A proline at the end of a beta strand, just ahead of two aspartates and an arginine, was the landmark of the surface we are going to look at. It belonged to a fatty-acid-CoA ligase from Mycobacterium tuberculosis, and the binder was a nanobody.

Here is the target, which may be one domain of the enzyme: MVDGANHYPEDIEATIQEITGGRVVAIAVPDDRTEKLVTIIELMKRGRTDEEEKNRLRTVKREVASAISRSHRLRVADVVMVAPGSIPVTTSGKVRRSASVERYLHHEFSRLDAMA

And here is the starting nanobody: EVQLVESGGGLVQPGGSLRLSCAASGSNVSNYLAAWYRQAPGKGRELVAGITYEGRTFYADSVKGRFTISRDNAKNTLYLQMNSLRPEDTAVYYCAFWDYDAGLFSFRSYWGQGTLVTVSS

Predicted structure:
């Protein structure tokens, strides 16, 4: 639940981009009771081993959730970490939030922290 | 500002049908994700059905095969066709819309006042 203040997706995305450096989209999606905040984050692989990469992804997820809580007073319900190129964009390179909602709801994102 | 008015609720016998409508005014909602929720007495609100701006639909398991969500963009109206109604479908039904292009988050889900559906002998 949001505290009655206006939240622009661009402001949320900018906060995350300071941490991760890549393309980010923030969306609100329907859930069982009302709606939830979901963030989808493109990340390059950086760990030299699978264990290092899993640990890095855990750290990113924690840092993103913490930063959004501090800066915007919002709880992030899901942090979706994906390979570069996964977020739908316009021909001009702008993120497509409606398309991202559709892909999220139909489980069409390949999550980096899932088993291969 | 988007204003939503639900209609089509009422009393119906088990096995019957109703069609709910949600007329939107104030803005064109063709590009919004839209959904129906319901709240039975003494229970929390639950998602019933949704439709994306590209027309892909999704349903709660409890209503699959019986309910159909649709929209008519020319009339700026969302519909829920409810067939094979059961007493457990008794609830207040709410329509909702999300405007992803406006960039506003928690206050840019728009909700109707609700329409009561009672399924009883």
């Amino acid at each position: 639940m949001v505290d009655g203040a206006n939240h622009y997706p661009e402001d949320i995305e900018a906060t995350i981009q300071e941490i991760t450096g890549g393309r980010v989209v923030a969306i609100a999606v329907p859930d069982d009771r009302t709606e939830k905040l979901v963030t989808i984050i493109e990340l390059m692989k950086r760990g030299r081993t699978d264990e290092e990469e899993k640990n890095r992804l855990r750290t990113v997820k924690r840092e993103v959730a913490s930063a959004i809580s501090r800066s915007h007073r919002l709880r992030v319900a899901d942090v979706v970490m994906v390979a570069p190129g996964s977020i739908p964009v316009t021909t001009s390179g702008k993120v497509r939030r409606s398309a991202s909602v559709e892909r999220y709801l139909h489980h069409e994102f390949s999550r980096l922290d899932a088993m291969a | 500002e988007v204003q939503l008015v639900e209609s089509g609720g009422g009393l119906v016998q088990p096995g019957g049908s109703l069609r709910l409508s949600c007329a939107a005014s104030g803005s064109n909602v063709s590009n919004y994700l839209a959904a129906w929720y319901r709240q039975a007495p003494g229970k929390g609100r639950e998602l019933v059905a949704g439709i994306t701006y590209e027309g892909r639909t999704f349903y709660a398991d409890s209503v699959k095969g019986r309910f159909t969500i649709s929209r008519d963009n020319a009339k700026n109206t969302l519909y829920l066709q409810m067939n094979s109604l059961r007493p457990e479908d008794t609830a207040v039904y709410y329509c909702a819309f999300w405007d992803y292009d406006a960039g506003l988050f928690s206050f840019r889900s728009y909700w109707g006042q609700g329409t009561l559906v009672t399924v009883s002998s």

Every structure and outcome that follows was predicted by computer, and none was tested at the bench. Numbering runs sequentially along each chain, with no antibody scheme. All mutations were in the nanobody, and each variant was built from, and compared with, the best design so far, which I'll call the reference.

## Variant 1: W98Y

W98Y, in CDR3, reduced predicted binding. Neither the starting design nor this variant could be placed reliably on the target, so there were no contacts to explain why.

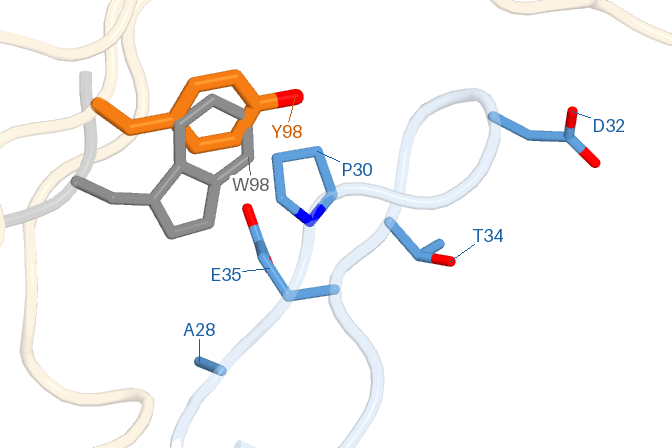
W98Y near target P30, T34 and E35, with the old side chain in gray, the new one in orange and target residues in blue. The close-ups each come from a single predicted structure, whose polar contacts are dashed; the text follows the consensus of the predictions, so the two can differ.

## Variant 2: Y100L

Y100L, further along CDR3, scored below the reference. An aromatic ring and its hydroxyl were gone, but with both placements uncertain, the cause stayed open.

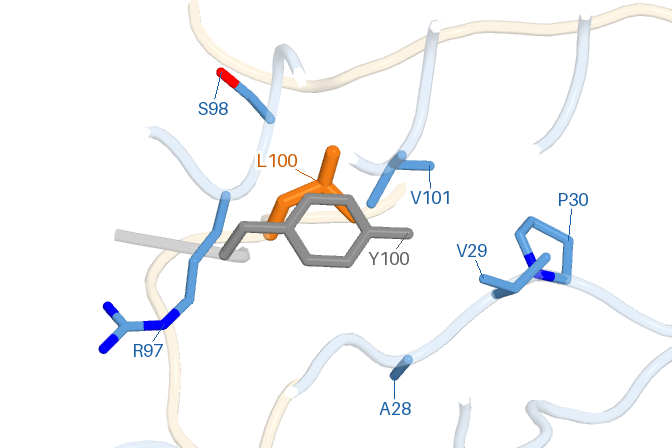
Y100L beside target A28, S98 and V101.

## Variant 3: Y53F

Y53F, in CDR2, was predicted to be beneficial, and this variant became the reference. The nanobody now took up a defined position, with F53 against target S98 and V101. Removing the hydroxyl may have made the ring easier to bury against that helix.

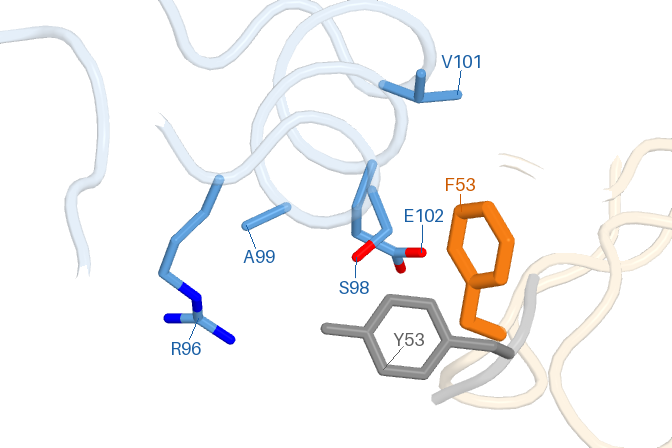
Y53F with target S98, V101 and E102.

## Variant 4: L104I+F105W

L104I+F105W, in CDR3, left predicted binding essentially unchanged and was not kept. L104 had grazed target Y8 and P9, while isoleucine found no lasting partner. F105 had rested on target V2, H7 and P9, while tryptophan only brushed N6 and H7. Apparently the lost packing had contributed little.

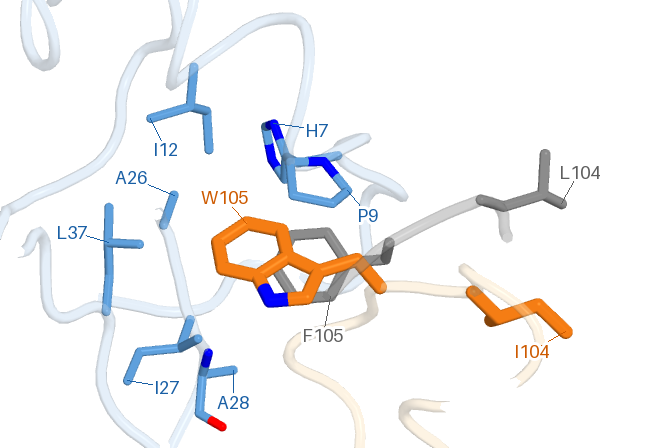
L104I+F105W near target H7, P9 and I12.

## Variant 5: W98R+S106T

The CDR3 pair W98R+S106T was predicted to be strongly deleterious. W98 had lain against target P30 and hydrogen-bonded to E35, whereas S106 only skimmed target R97. The variant had no reliable placement. I suspect the loss of the ring against the proline, though the two mutations were not separated.

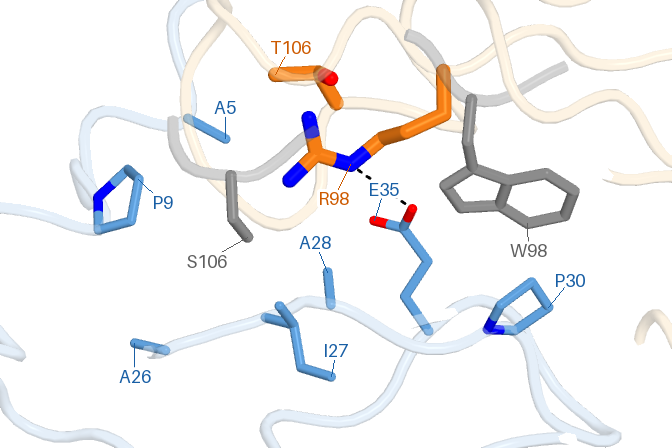
W98R+S106T with target A28, P30 and E35.

## Variant 6: L33V+F53L+F107H

L33V+F53L+F107H, one mutation in each CDR, scored far below the reference. L33 had contacted target P30, F53 target S98 and V101, and F107 target V2, A28 and E35. With two side chains shrunk and the third made polar, the docking became uncertain, perhaps because too much nonpolar packing went at once.

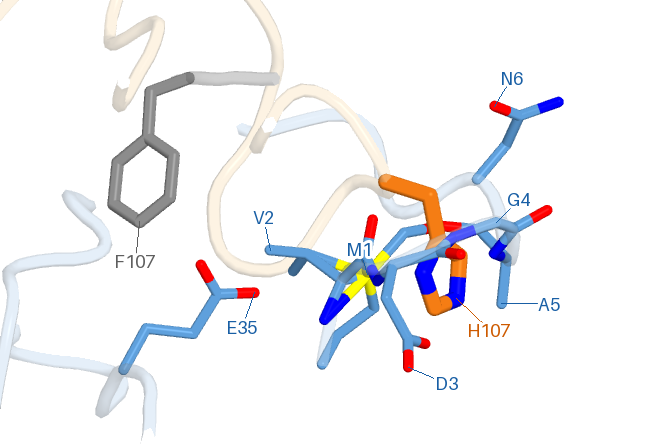
F107H, overlaid on the reference pose, near target V2 and E35.

## Variant 7: S109R

S109R, in CDR3, was predicted to be neutral, so the reference stayed. Serine had hardly reached target V2 and E35. Arginine formed a salt bridge with E35, and the nanobody's L47 gained contacts with target D31 and D32. Why no benefit? Possibly the charge pair only repaid the cost of shedding its water.

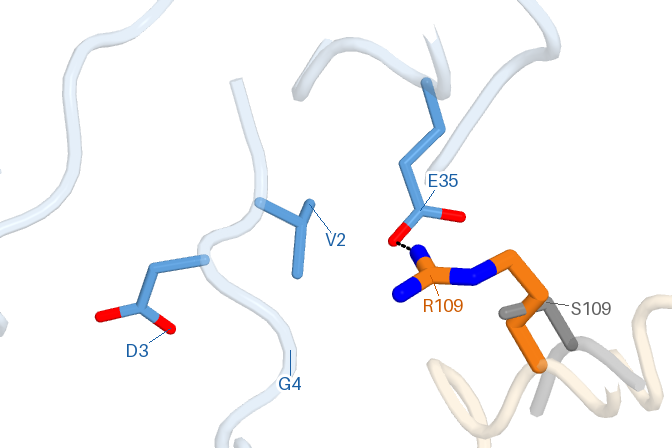
S109R beside target V2 and E35.

## Variant 8: R56Y+Y100G+L104I

With R56Y+Y100G+L104I, predicted binding was sharply reduced. R56, in CDR2, had made salt bridges to target E102 and E108. Y100 had hydrogen-bonded to the backbone of target A28 and nestled against A28, S98 and V101. No dependable complex remained. The lost charge and ring seemed likelier culprits than the mild swap at the peripheral L104.

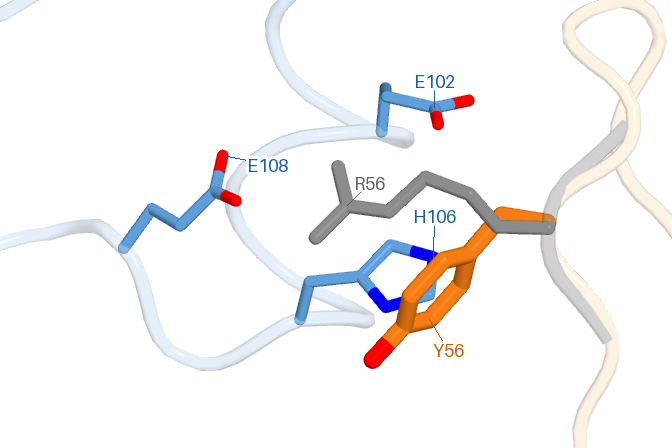
R56Y, overlaid on the reference pose, with target E102, H106 and E108.

## Variant 9: L104S

L104S was predicted to be harmless, but offered no advantage and was left behind. Serine gave up the faint contacts with target Y8 and P9, while the nanobody's F107 picked up target I12. At this stage, position 104 did not appear to need a hydrophobic side chain.

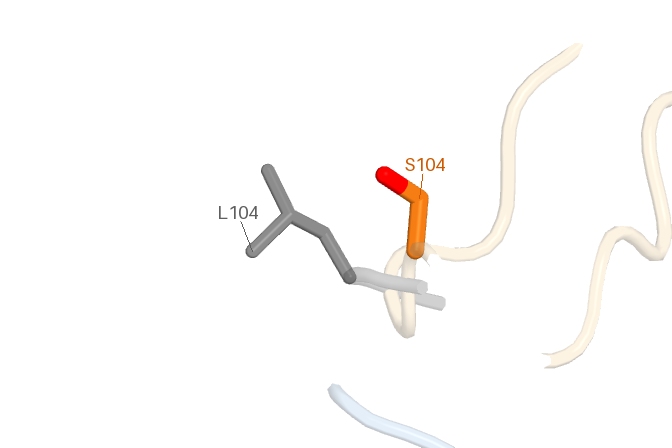
L104S, with the reference nanobody laid onto the variant's pose and no target residue near enough to draw.

## Variant 10: E54D+F105L

E54D+F105L was predicted to be harmful. E54, in CDR2, had pressed against target E102 despite their like charges, and aspartate kept that charge on a shorter arm. Leucine replaced the ring that had met target V2, H7 and P9. The new placement was too uncertain to assign blame.

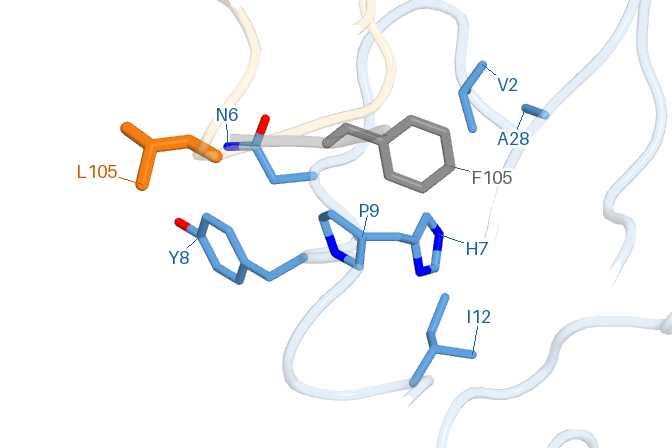
F105L, overlaid on the reference pose, near target V2, H7 and P9.

## Variant 11: F58A+S106V

F58A+S106V greatly reduced predicted binding, and the docking lost its definition. F58, in CDR2, had covered target L105, which alanine would struggle to do. S106 had made only glancing contact with target R97, although a branched valine could also have altered the shape of CDR3.

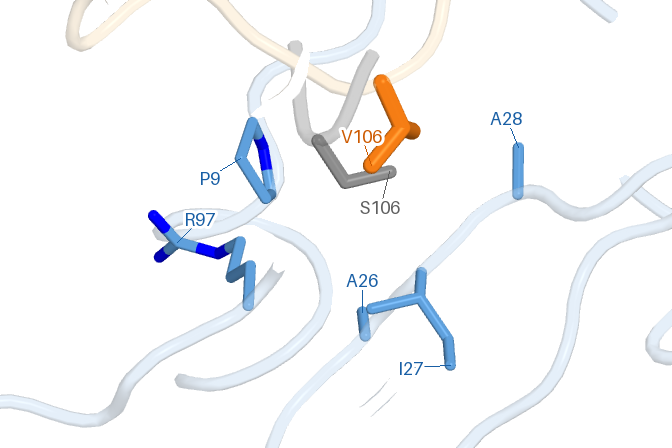
S106V, overlaid on the reference pose, with target A26, A28 and R97.

## Variant 12: F107V

F107V scored below the reference. Phenylalanine had reached target V2, A28 and E35, whereas valine held no consistent contact. Because this mutation came alone, we can reasonably infer that valine was too short, or the wrong shape, for the gap.

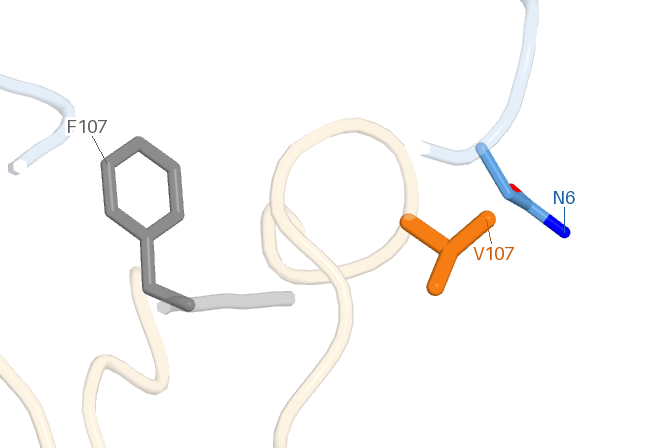
F107V near target N6, with the reference nanobody laid onto the variant's pose.

## Variant 13: R56K+Y100F

R56K+Y100F was predicted to be very harmful, leaving no trustworthy placement. Lysine kept the charge but lacked the broad guanidinium group that had paired with target E102 and E108. Phenylalanine kept the ring but had no hydroxyl to offer the backbone of target A28. Either small difference could have mattered.

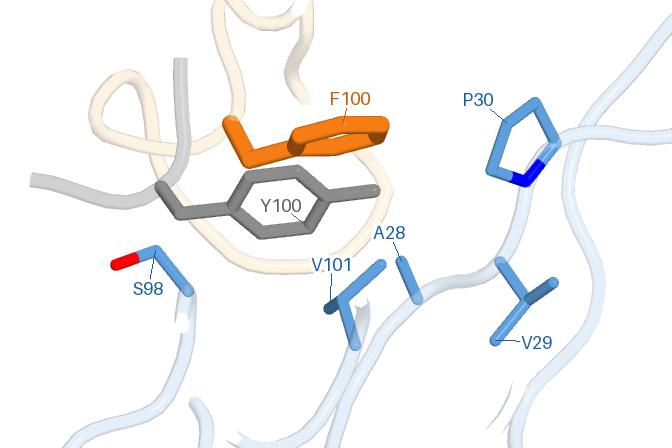
Y100F beside target A28, S98 and V101.

## Variant 14: Y100K+S106T

Y100K+S106T scored far below the reference and could not be docked with confidence. A flexible, charged lysine probably suited target A28 and V101 less well than tyrosine had. S106 had scarcely met target R97, but threonine was never tried alone there, so I cannot clear it.

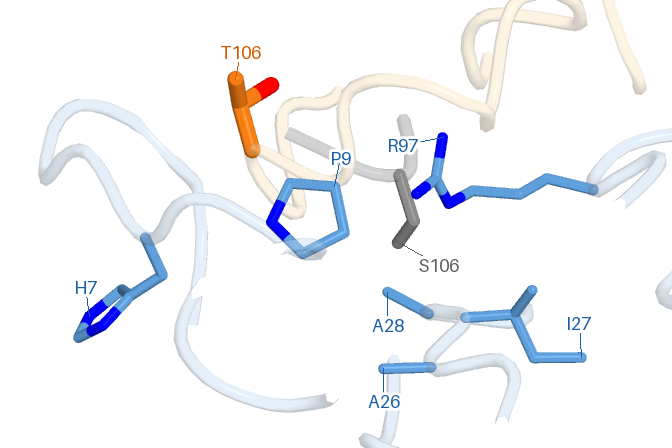
S106T, overlaid on the reference pose, near target A26, A28 and R97.

## Variant 15: T52E+R56E

For T52E+R56E, both in CDR2, predicted binding was severely reduced. T52 had hydrogen-bonded to target E102, and R56 had paired with target E102 and E108. The variant found no convincing position, plausibly because two new negative charges were repelled by that acidic patch.

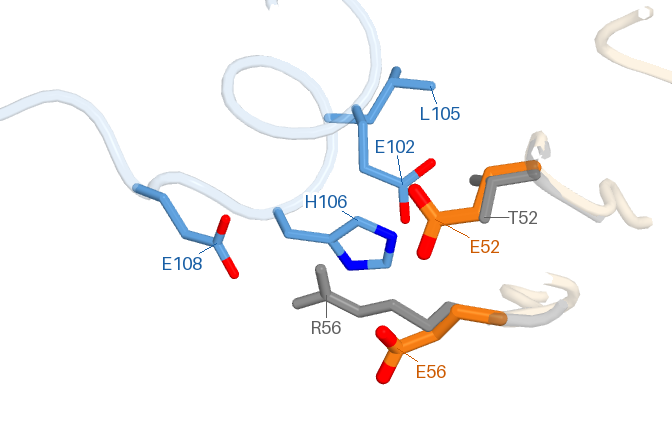
T52E+R56E, overlaid on the reference pose, with target E102, H106 and E108.

## Variant 16: W98Y+F105I+F107L

W98Y+F105I+F107L, all in CDR3, greatly improved predicted binding, and all three were carried forward. Y98 still lay on target P30, but hydrogen-bonded to the backbone of T34 where tryptophan had bonded to E35. I105 left target V2, kept H7 and P9, and reached a hydrophobic patch of I12, A26, I27 and L37, adding a backbone-to-backbone hydrogen bond with H7. L107 also left target V2, kept A28 and E35, and hydrogen-bonded through its backbone to E35.

The framework contacts shifted too. Y37 moved from target R33 and T34 to D32, and R45 bonded to the backbone of target R33. Slimmer aliphatic side chains may have let CDR3 settle closer, but no single mutation can take the credit. Remember that W98Y alone had scored below the starting design, so context probably mattered.

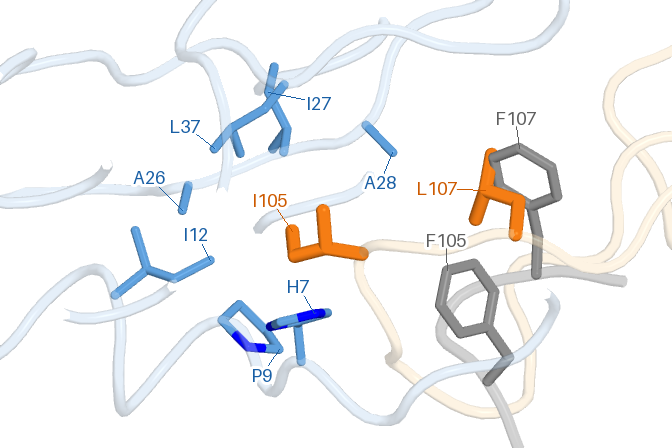
F105I+F107L near target H7, I12, A28 and L37, with the earlier nanobody laid onto the variant's pose.

## Variant 17: L33V+F58L

L33V+F58L, in CDR1 and CDR2, was predicted to be helpful and gave us a new reference. Position 33 traded target P30 for L105, while L58 kept target L105 and added H106. In the framework, R45 exchanged its bond to target R33 for a salt bridge with D32, although it sat near R33's positive charge. Y37 switched its hydrogen bond from the backbone of target D31 to that of D32. The two smaller side chains may have fitted better around the helix, but their shares were not separated.

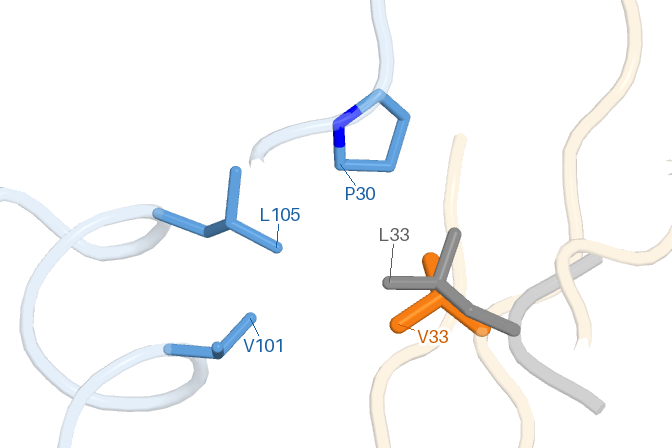
L33V with target P30, V101 and L105.

## Variant 18: Y98F

Y98F was predicted to be highly deleterious. In this reference, Y98 lay against target P30 and D32 and hydrogen-bonded to the D32 backbone. Phenylalanine retained only P30, and the nanobody's Y37 and R45 lost their bonds to D32 as well. That one hydroxyl seemed to help hold the target loop against the framework.

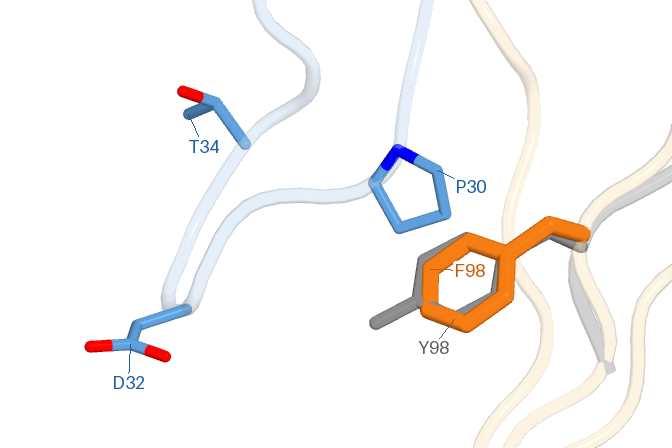
Y98F beside target P30, D32 and T34.

## Variant 19: T52I+Y100H

T52I+Y100H scored far below the reference, with no reliable placement. T52 had hydrogen-bonded to target E102 and H106, which an isoleucine side chain cannot do. Histidine, shorter than tyrosine, may have failed to reach the backbone of target A28. Either change, or both, could have been responsible.

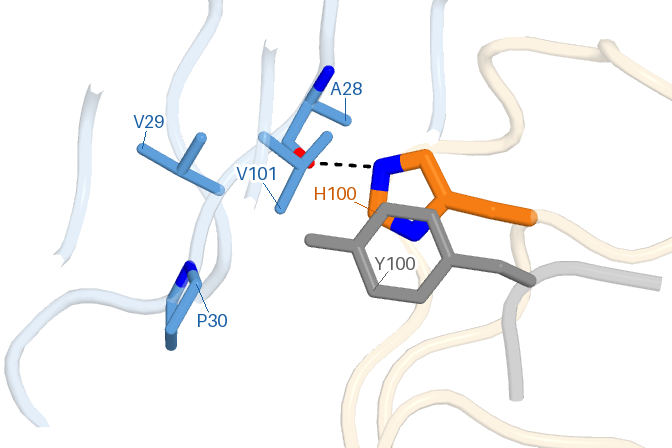
Y100H near target A28, P30 and V101.

## What this target wanted

The best design was variant 17, carrying L33V+Y53F+F58L+W98Y+F105I+F107L. Its predicted binding was much improved over the start, and its interface was modelled with confidence.

Here is its sequence: EVQLVESGGGLVQPGGSLRLSCAASGSNVSNYVAAWYRQAPGKGRELVAGITFEGRTLYADSVKGRFTISRDNAKNTLYLQMNSLRPEDTAVYYCAFYDYDAGLISLRSYWGQGTLVTVSS

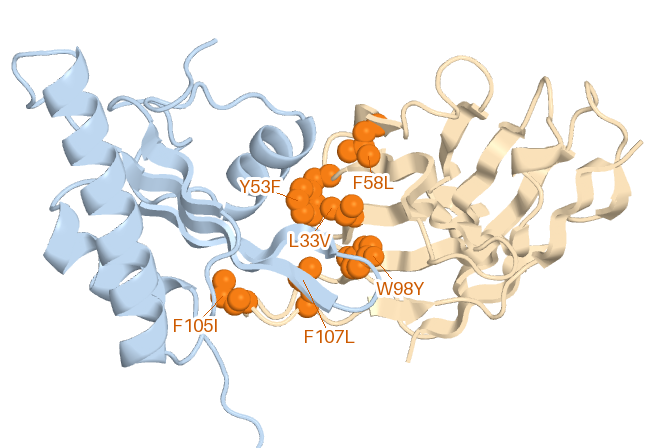
The whole complex, with the target in pale blue, the nanobody in pale orange and side chains that differ from the start as orange spheres.

So what should you take away? Along the target helix from S98 to H106, the predictions favored phenylalanine over tyrosine at nanobody position 53, and valine at 33 together with leucine at 58 around target L105. They also favored keeping the hydroxyl of T52 and the positive charge of R56 opposite target E102, H106 and E108, although those two were only ever changed alongside other mutations.

Along the target strand and its neighboring loops, they favored tyrosines at nanobody positions 98 and 100, each offering a ring for packing and a hydroxyl for the target backbone. The evidence for the hydroxyl was cleanest at 98, against our landmark proline, target P30. Isoleucine at 105 and leucine at 107, introduced together with Y98, covered the adjoining hydrophobic surface, while framework Y37, R45 and W111 met the target loop at D32 and R33.

The predictions argued against adding acids opposite the target's glutamates, removing the ring or hydroxyl of either CDR3 tyrosine at 98 and 100, and trimming as far as valine at 107 or, less certainly, alanine at 58. Changing position 104 or adding a salt bridge from 109 brought no predicted gain.